# Mutating an antibody Fv against DCN1

The target was Defective in cullin neddylation protein 1 (DCN1) from Yarrowia lipolytica, possibly a single domain of it. The site spanned helices and loops, mixing hydrophobic side chains with acidic and polar ones.

Target sequence: MVRSDWRAQEIRRVMTFTGSKEKTARDALEKFDWNVEVAIDHILNTPQVDLSGASKVFDKYRNADSDEIDLDGTIQYITDLGLSLEEPTVLAVAMTAGSPSVGTFTRKPFVEGWAAIGGDTLPAQQKLCRSFAESMTSLNADFQKIYKFTYGFLLQEGQRVLPQETAVDYWRLLLTGKYEHLDKWLSFVTEKYKRNISRDAWNMLYEFMLFQAKDPSLESYDEDGAWPSVIDEYVEFLKE

Starting Fv: VH: QVQLQQSGPRLVRPSQTLSLTCAISGDSVSSNSAAWSWIRQSPSRGLEWLGRTYYRSKWYNDYAVSVKSRITVNPDTSRNQFTLQLNSVTPEDTALYYCARLGMITFGGVKFDYWGQGTLVTVSS VL: QSALTQPASVSGSPGQSITISCTGTSSDVGGYNYVSWYQQHPDKAPKVLLYEVSNRPSGVSSRFSGSKSGNTASLTISGLQAEDQADYHCSSYTSSSTWVFGGGTKLTVL

Computed backbone of the complex, before any changes:
Amino acid sequence: MVRSDWRAQEIRRVMTFTGSKEKTARDALEKFDWNVEVAIDHILNTPQVDLSGASKVFDKYRNADSDEIDLDGTIQYITDLGLSLEEPTVLAVAMTAGSPSVGTFTRKPFVEGWAAIGGDTLPAQQKLCRSFAESMTSLNADFQKIYKFTYGFLLQEGQRVLPQETAVDYWRLLLTGKYEHLDKWLSFVTEKYKRNISRDAWNMLYEFMLFQAKDPSLESYDEDGAWPSVIDEYVEFLKE
Amino acid sequence: QVQLQQSGPRLVRPSQTLSLTCAISGDSVSSNSAAWSWIRQSPSRGLEWLGRTYYRSKWYNDYAVSVKSRITVNPDTSRNQFTLQLNSVTPEDTALYYCARLGMITFGGVKFDYWGQGTLVTVSS
Amino acid sequence: QSALTQPASVSGSPGQSITISCTGTSSDVGGYNYVSWYQQHPDKAPKVLLYEVSNRPSGVSSRFSGSKSGNTASLTISGLQAEDQADYHCSSYTSSSTWVFGGGTKLTVL
Repeated sequence: MVRSDWRAQEIRRVMTFTGSKEKTARDALEKFDWNVEVAIDHILNTPQVDLSGASKVFDKYRNADSDEIDLDGTIQYITDLGLSLEEPTVLAVAMTAGSPSVGTFTRKPFVEGWAAIGGDTLPAQQKLCRSFAESMTSLNADFQKIYKFTYGFLLQEGQRVLPQETAVDYWRLLLTGKYEHLDKWLSFVTEKYKRNISRDAWNMLYEFMLFQAKDPSLESYDEDGAWPSVIDEYVEFLKE
Repeated sequence: QVQLQQSGPRLVRPSQTLSLTCAISGDSVSSNSAAWSWIRQSPSRGLEWLGRTYYRSKWYNDYAVSVKSRITVNPDTSRNQFTLQLNSVTPEDTALYYCARLGMITFGGVKFDYWGQGTLVTVSS
Repeated sequence: QSALTQPASVSGSPGQSITISCTGTSSDVGGYNYVSWYQQHPDKAPKVLLYEVSNRPSGVSSRFSGSKSGNTASLTISGLQAEDQADYHCSSYTSSSTWVFGGGTKLTVL
């Protein structure tokens, strides 16, 4: 078959010049009528994200009937990543892979999320998980993204606010060893505030933790400023 | 706090269907962070996991191989409960039956953290 | 059927340490870190003591500790007290996406 010989040669030419994978080179050649120069120009001027690797990982854990990673698939996947279900790093995985809720992954967010950061294989994902764990040792911008993600991740269908017990447990998971006054915050929430937790209250605690780290005595805290009332109440609780 | 309250008959005749109910308070049977299980205990075999139901965008069921042909676990969202049906029972199904919550992923680990009070079911004529 | 093997009974005196073993296979205890331990007093439902091998829920005494080596998980109770007299059960997640339990161990405090 004459077609396969010269087409394979042109695919290799595109791969060599662009550094692209075979599928990317073939797809571009097919799109542009096997014009090598146009295919090369297209690849070099178009950002490319290869989804095939992360898709193979998804396939390993999916329920074949639903094309979703269900509860059992999630347990097996997290185990194979080398993670405990109780460690906060699992939340970074959930955020990266766009998990809609505890114990579930869907194909498109999973594949696109991992592919975007080079999680093309299970070993690559394992290595990235070690990097996630390192980034979660302190209050930084990357950890703040995971912290904010967690609120929506924990909401159940139909809920508009997070139950206080759930919030308390995940504050312990996320903030132990990171926020010096965590026990005081949790005491305030359970003993004084006694309300379920809004997204704003959840997010603004992080902003307050950053503020308090810079001003431990809270000398510059403005009681009449832009802080939400829950934070004003907490600051009063701290002074008792 | 989460509480599980069981109800159902304590005597069932061989070949009939064993039916038990577990009412949930302090959580939802459709919680996306839990799964709802039936576990039984007999003197000869100890604790034995039978099966579960849980909701993640749709309802799922999983059953132990030993009872898979005879068991059904159904949720009831309107009454916030779930049920066990075990068909074609024999004296070997005599046991203390528990419902239990399996606490899930990222919080609390994977553990049976809340249990019903237990229902001793005797299968005898 | 008990898929996990526990000793039928163990005993100890107040203040001593005891260890209860739970032996499975590479398809459960050996393959996963989803091993849990439950305490059951007479006429009571089981209560979780440990999960994920060694983690204690809030409210469980630090006298209870857990470990795993190969296909065997262990529960250790230090500073044994009279109220520790109970049945103890291990459980594990399996490669068949099920849960299995041990046969149980009766602890007697002398």

All structures and binding effects were predictions drawn from computed models, and none was measured. H: and L: mark the binder's heavy and light chains, each numbered sequentially, while target residues have no prefix. Each candidate was made from, and compared with, the best design so far, called the working design.

## 1. H:S33W, H:G108H and L:G31Q

For the variant with H:S33W, H:G108H and L:G31Q, binding was expected to be far weaker than the starting design's. The small original residues, in CDR-H1, CDR-H3 and CDR-L1, had only grazed Q156, E86 and T79, respectively. The mutant could not be placed reliably on the target. Crowding by the larger side chains was plausible, but no single mutation could be blamed.

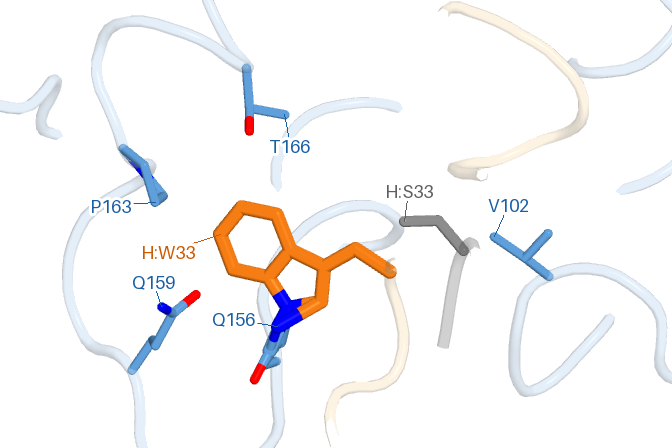
H:S33W is shown near V102, Q156 and T166, with the old side chain gray, the new one orange and target residues blue. Throughout, dashed lines are the polar contacts of just the one model drawn; the discussion ignores those that don't recur across predictions.

## 2. H:F107W and L:E52R

The prediction for H:F107W with L:E52R was a probable loss in affinity. In CDR-H3, the phenylalanine had rested against Y170, whereas the tryptophan sat in a hydrophobic pocket including I78, V90, V102 and F153. In CDR-L2, arginine exchanged hydrogen bonds to S84 and the L85 backbone for a salt bridge to E86. These contacts looked reasonable, but the salt bridge from H:R52 to D72 disappeared, which may have outweighed them. Neither mutation was kept.

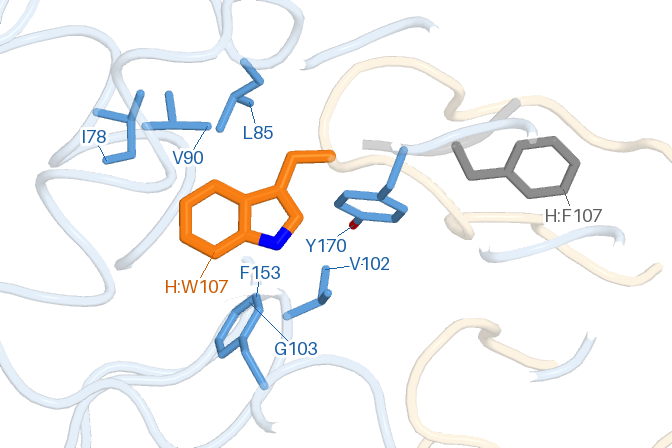
H:F107W is shown with I78, V90, F153 and Y170, the old binder overlaid on the new pose.

## 3. H:V110F, H:K111Y and L:W99Y

Together, H:V110F, H:K111Y and L:W99Y seemed favorable to predicted binding. The CDR-H3 valine had scarcely reached L85, while phenylalanine lay against both I75 and L85. Neither of the other positions held a steady target contact before or after. Better coverage of this hydrophobic patch was the likeliest explanation, though it was not isolated. All three mutations entered the working design.

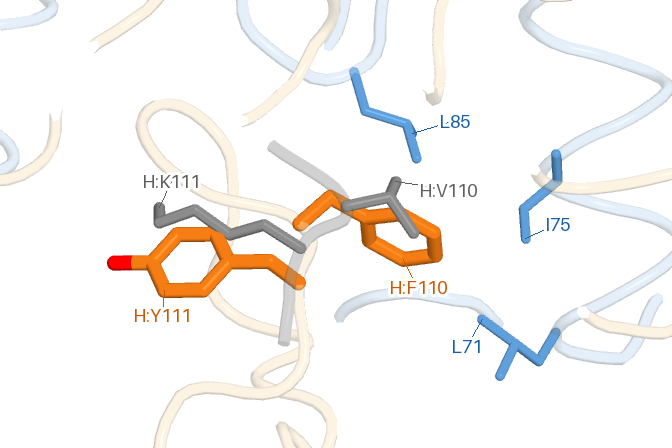
H:V110F and H:K111Y are shown with L71, I75 and L85.

## 4. H:F110Y

With H:F110Y, binding was expected to be stronger than the working design's. Tyrosine retained I75 and L85 and also reached L71, while H:T106 settled against Y170. No hydrogen bond to the target appeared for the added hydroxyl, suggesting a benefit from fit or loop position. The tyrosine was carried forward.

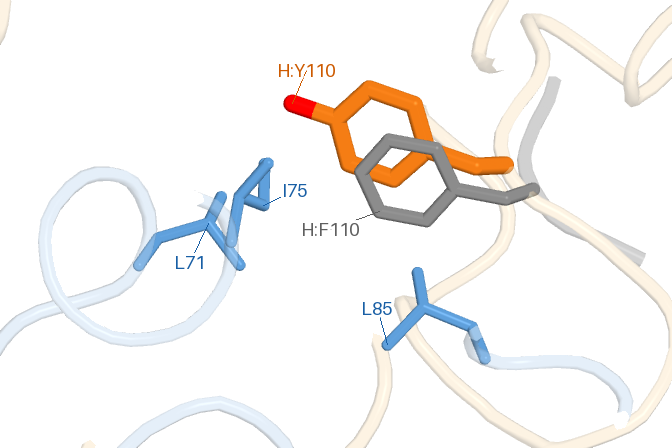
H:F110Y is shown with L71, I75 and L85.

## 5. H:S31H

The computed reading of H:S31H was a large probable loss in affinity. This CDR-H1 serine had hydrogen-bonded to Q156, and histidine kept such a bond while pressing against the same residue. Packing was lost between H:N32 and Q156, H:T106 and Y170, and L:Y32 and I75, although new contacts formed elsewhere. These shifts did not clearly explain so large a drop. Serine stayed.

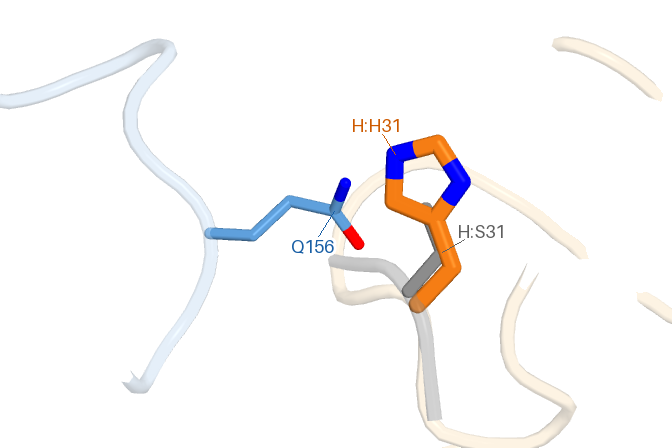
H:S31H is shown with Q156.

## 6. H:Y110L

Placed in the working design, H:Y110L appeared favorable to modelled binding. Leucine gave up L71 but still met I75 and L85. Nearby, H:T106 gained a hydrogen bond to the L85 backbone, and H:F107 reached I78 and F105. The smaller hydrophobic side chain may have let CDR-H3 seat better while still covering the patch. Leucine was adopted.

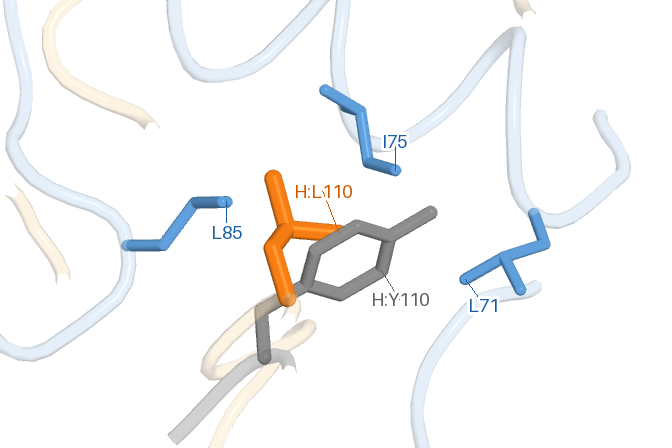
H:Y110L is shown with L71, I75 and L85.

## 7. H:I105K, H:T106V and H:L110I

For the CDR-H3 variant H:I105K, H:T106V and H:L110I, weaker binding was expected. Lysine kept the contact with Y170 and added a salt bridge to D169, and H:I110 touched the same residues as leucine. Valine gained V90 and L91 but, lacking threonine's hydroxyl, lost the bond to the L85 backbone. H:F107 also withdrew from I78 and F105, so poorer loop seating was a possible cause. The set was dropped.

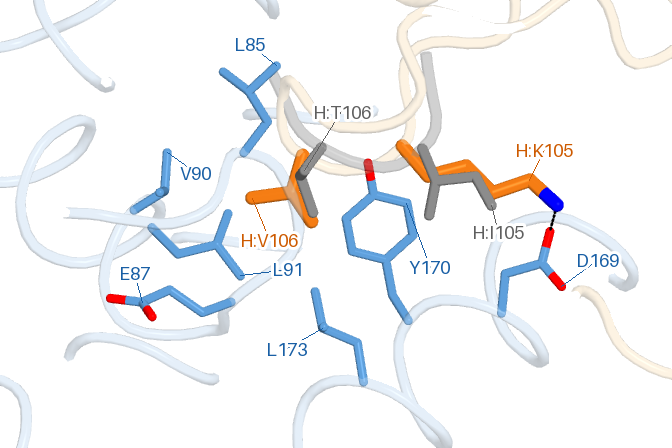
H:T106V and H:I105K are shown with L85, V90, D169 and Y170.

## 8. H:L110I and L:S97Y

Pairing H:L110I with L:S97Y probably cost affinity, according to the prediction. Isoleucine preserved the contacts with I75 and L85. In CDR-L3, tyrosine lay against D72 and Q76 without serine's hydrogen bond to Q76, and H:T106 lost its bond to the L85 backbone. Those polar losses may have mattered, although other hydrogen bonds formed. The working design was unchanged.

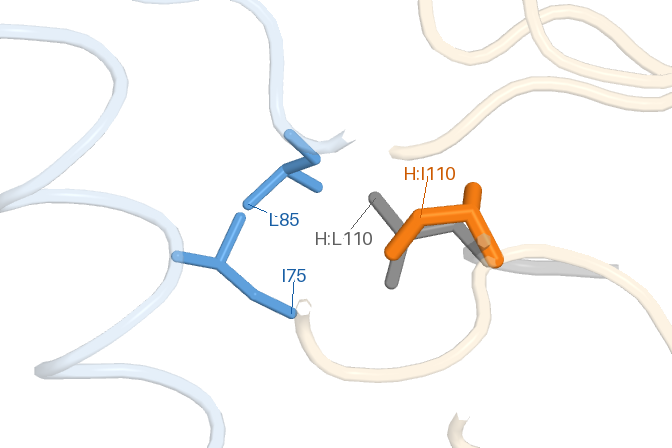
H:L110I is shown with I75 and L85.

## 9. H:D62N and H:L110I

H:D62N with H:L110I seemed slightly unfavorable to predicted binding. The framework aspartate had sat near D70 and D72, and asparagine removed that like-charge pairing, only brushing D72. Isoleucine again met I75 and L85. Any electrostatic relief may have been offset in CDR-H3, which lost contacts with Y170 and I78. The pair was not retained.

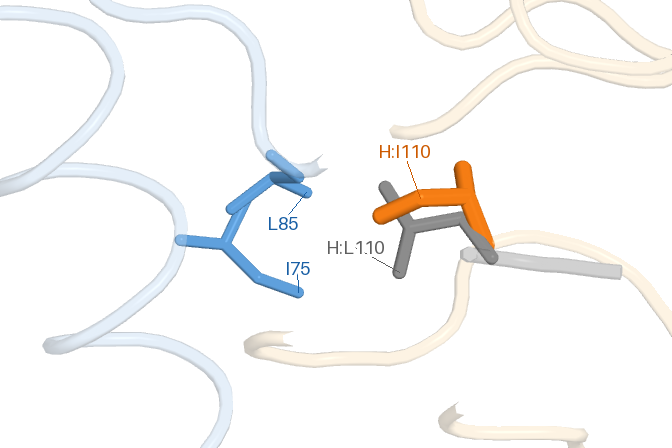
H:L110I is drawn beside I75 and L85.

## 10. H:L110I and L:S36Y

For H:L110I with L:S36Y, binding was expected to be slightly stronger. Isoleucine kept I75 but lost L85, and CDR-L1 position 36 had no steady target contact as either residue. Hydrogen bonds appeared from H:N32 to Q156 and from H:S57 to E68, so the small gain may have been indirect. Both mutations joined the working design.

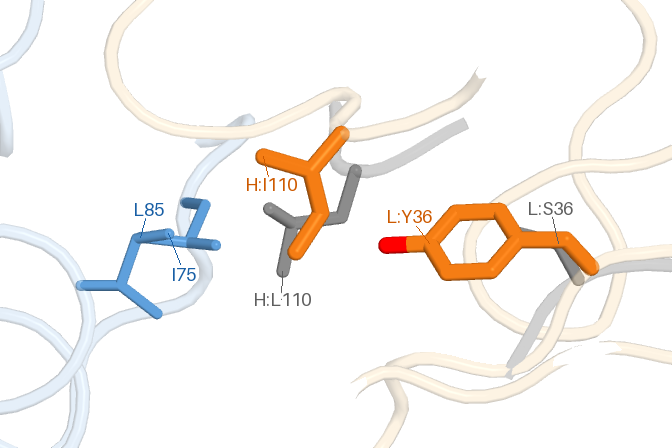
H:L110I and L:S36Y are shown with I75 and L85.

## 11. H:F107L and L:Y36S

The forecast for H:F107L with the reversion L:Y36S was a probable loss in affinity. By now H:F107 occupied the hydrophobic pocket. Leucine stayed there and touched L85, but no longer reached G103, F105 or F153. Incomplete filling was a reasonable inference, although the reversion, itself without steady target contact, could have contributed. The salt bridge from H:R52 to D72 also vanished. Neither change was kept.

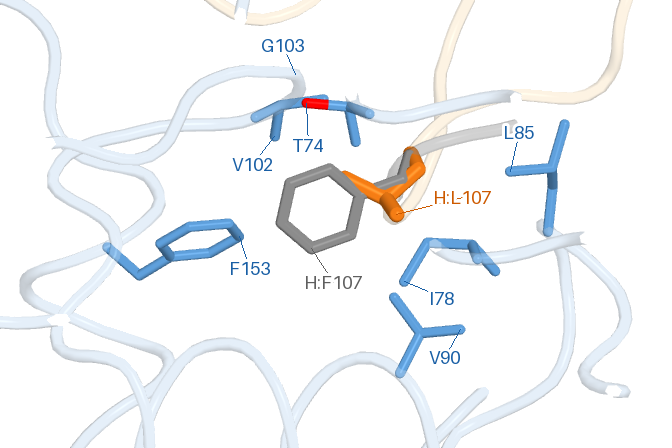
H:F107L is shown with T74, I78, V90, V102 and F153.

## 12. L:Y36S and L:E52D

L:Y36S combined with L:E52D seemed inconsequential for computed binding. The shorter aspartate touched E86 but, like glutamate, left a negative charge beside it. L:S36 had no persistent target contact, like the tyrosine it replaced. Gains at V102 and Q76 may have balanced losses at Q156 and D72. The working design stood.

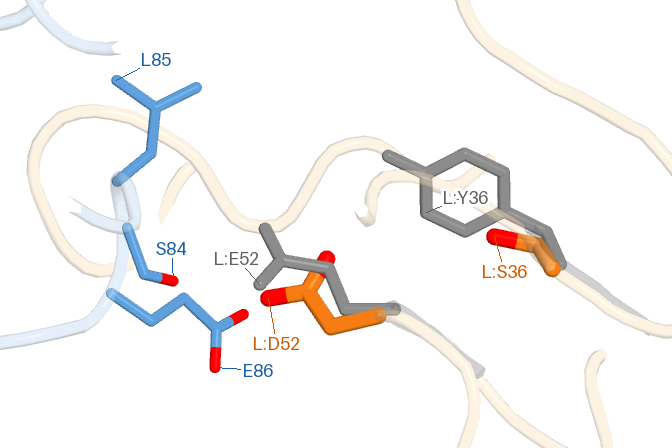
L:E52D and L:Y36S are shown with S84, L85 and E86.

## 13. H:S33I, H:D62K and H:M104L

With H:S33I, H:D62K and H:M104L, binding was expected to be on par with the working design's. Lysine replaced the like-charge pairing at D72 with a salt bridge. However, isoleucine traded serine's hydrogen bond to Q156 for contact with T166, and leucine in CDR-H3 kept L71 but lost V102. The effects may have cancelled, and none of the mutations was adopted.

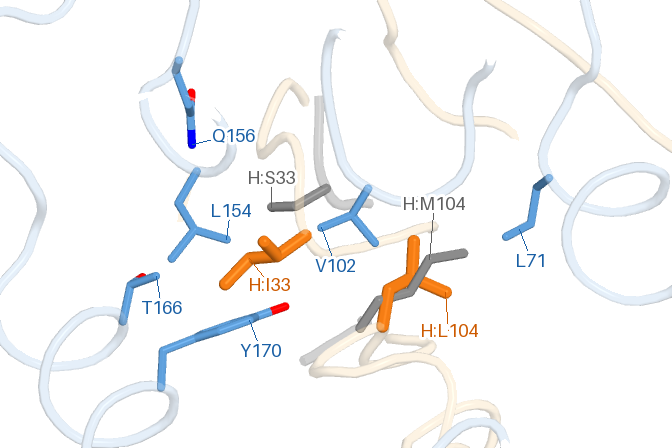
H:M104L and H:S33I are shown with L71, V102, Q156 and T166.

## 14. H:I105R, H:F107W and L:Y36S

The prediction for H:I105R, H:F107W and L:Y36S pointed to lower affinity. Arginine formed salt bridges with E165 and D169 but gave up isoleucine's packing against Y170. Tryptophan remained in the pocket, adding L85 and A94 while losing G103, and the reverted light-chain position still lacked steady contact. H:N32 lost hydrogen bonds to L155 and Q156, hinting that the bulkier CDR-H3 had shifted the interface. The set was discarded.

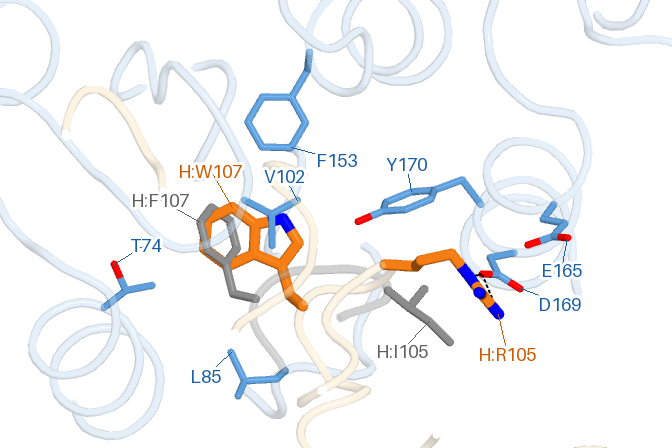
H:F107W and H:I105R are shown with V102, F153, E165, D169 and Y170.

## The resulting design

Candidate 10 was the best overall, with a confidently modelled interface and far better predicted binding than the start. It carried H:V110I, H:K111Y, L:S36Y and L:W99Y.

Final Fv: VH: QVQLQQSGPRLVRPSQTLSLTCAISGDSVSSNSAAWSWIRQSPSRGLEWLGRTYYRSKWYNDYAVSVKSRITVNPDTSRNQFTLQLNSVTPEDTALYYCARLGMITFGGIYFDYWGQGTLVTVSS VL: QSALTQPASVSGSPGQSITISCTGTSSDVGGYNYVYWYQQHPDKAPKVLLYEVSNRPSGVSSRFSGSKSGNTASLTISGLQAEDQADYHCSSYTSSSTYVFGGGTKLTVL

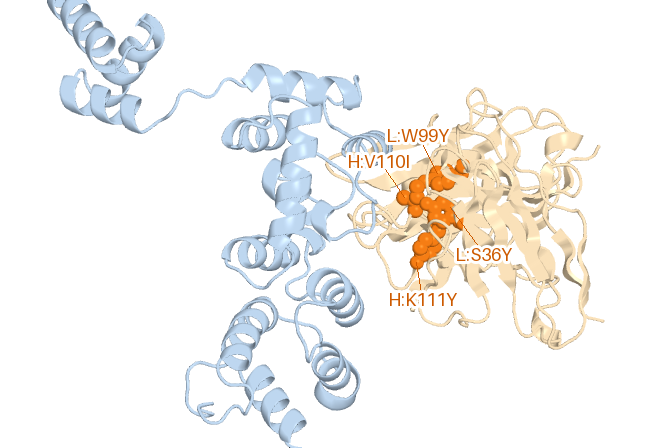
The final complex is shown with the target pale blue, the binder pale orange and side chains differing from the start as orange spheres.

## What the predictions favored

The predictions favored a hydrophobic CDR-H3 held by hydrogen bonds. H:F107 filled the pocket around I78, V90 and F153, H:I105 lay against Y170, and H:T106 bonded to the L85 backbone. The clearest evidence came at heavy position 110, beside I75, where leucine beat tyrosine and tyrosine beat phenylalanine, suggesting that shape mattered more than size. Isoleucine edged ahead only alongside L:S36Y.

Around this core, the favored design used small polar residues at H:S31, H:N32 and H:S33 to meet Q156, the positive H:R52 to pair with D72, and the tyrosines L:Y34 and L:Y93 to cover I75.

The predictions argued against histidine at H:S31 and against enlarging several small loop residues at once. Candidates that replaced H:F107 or put a positive charge at H:I105 also fared worse, though always with other mutations present. New salt bridges brought no net predicted gain in candidates that also lost existing packing or polar contacts.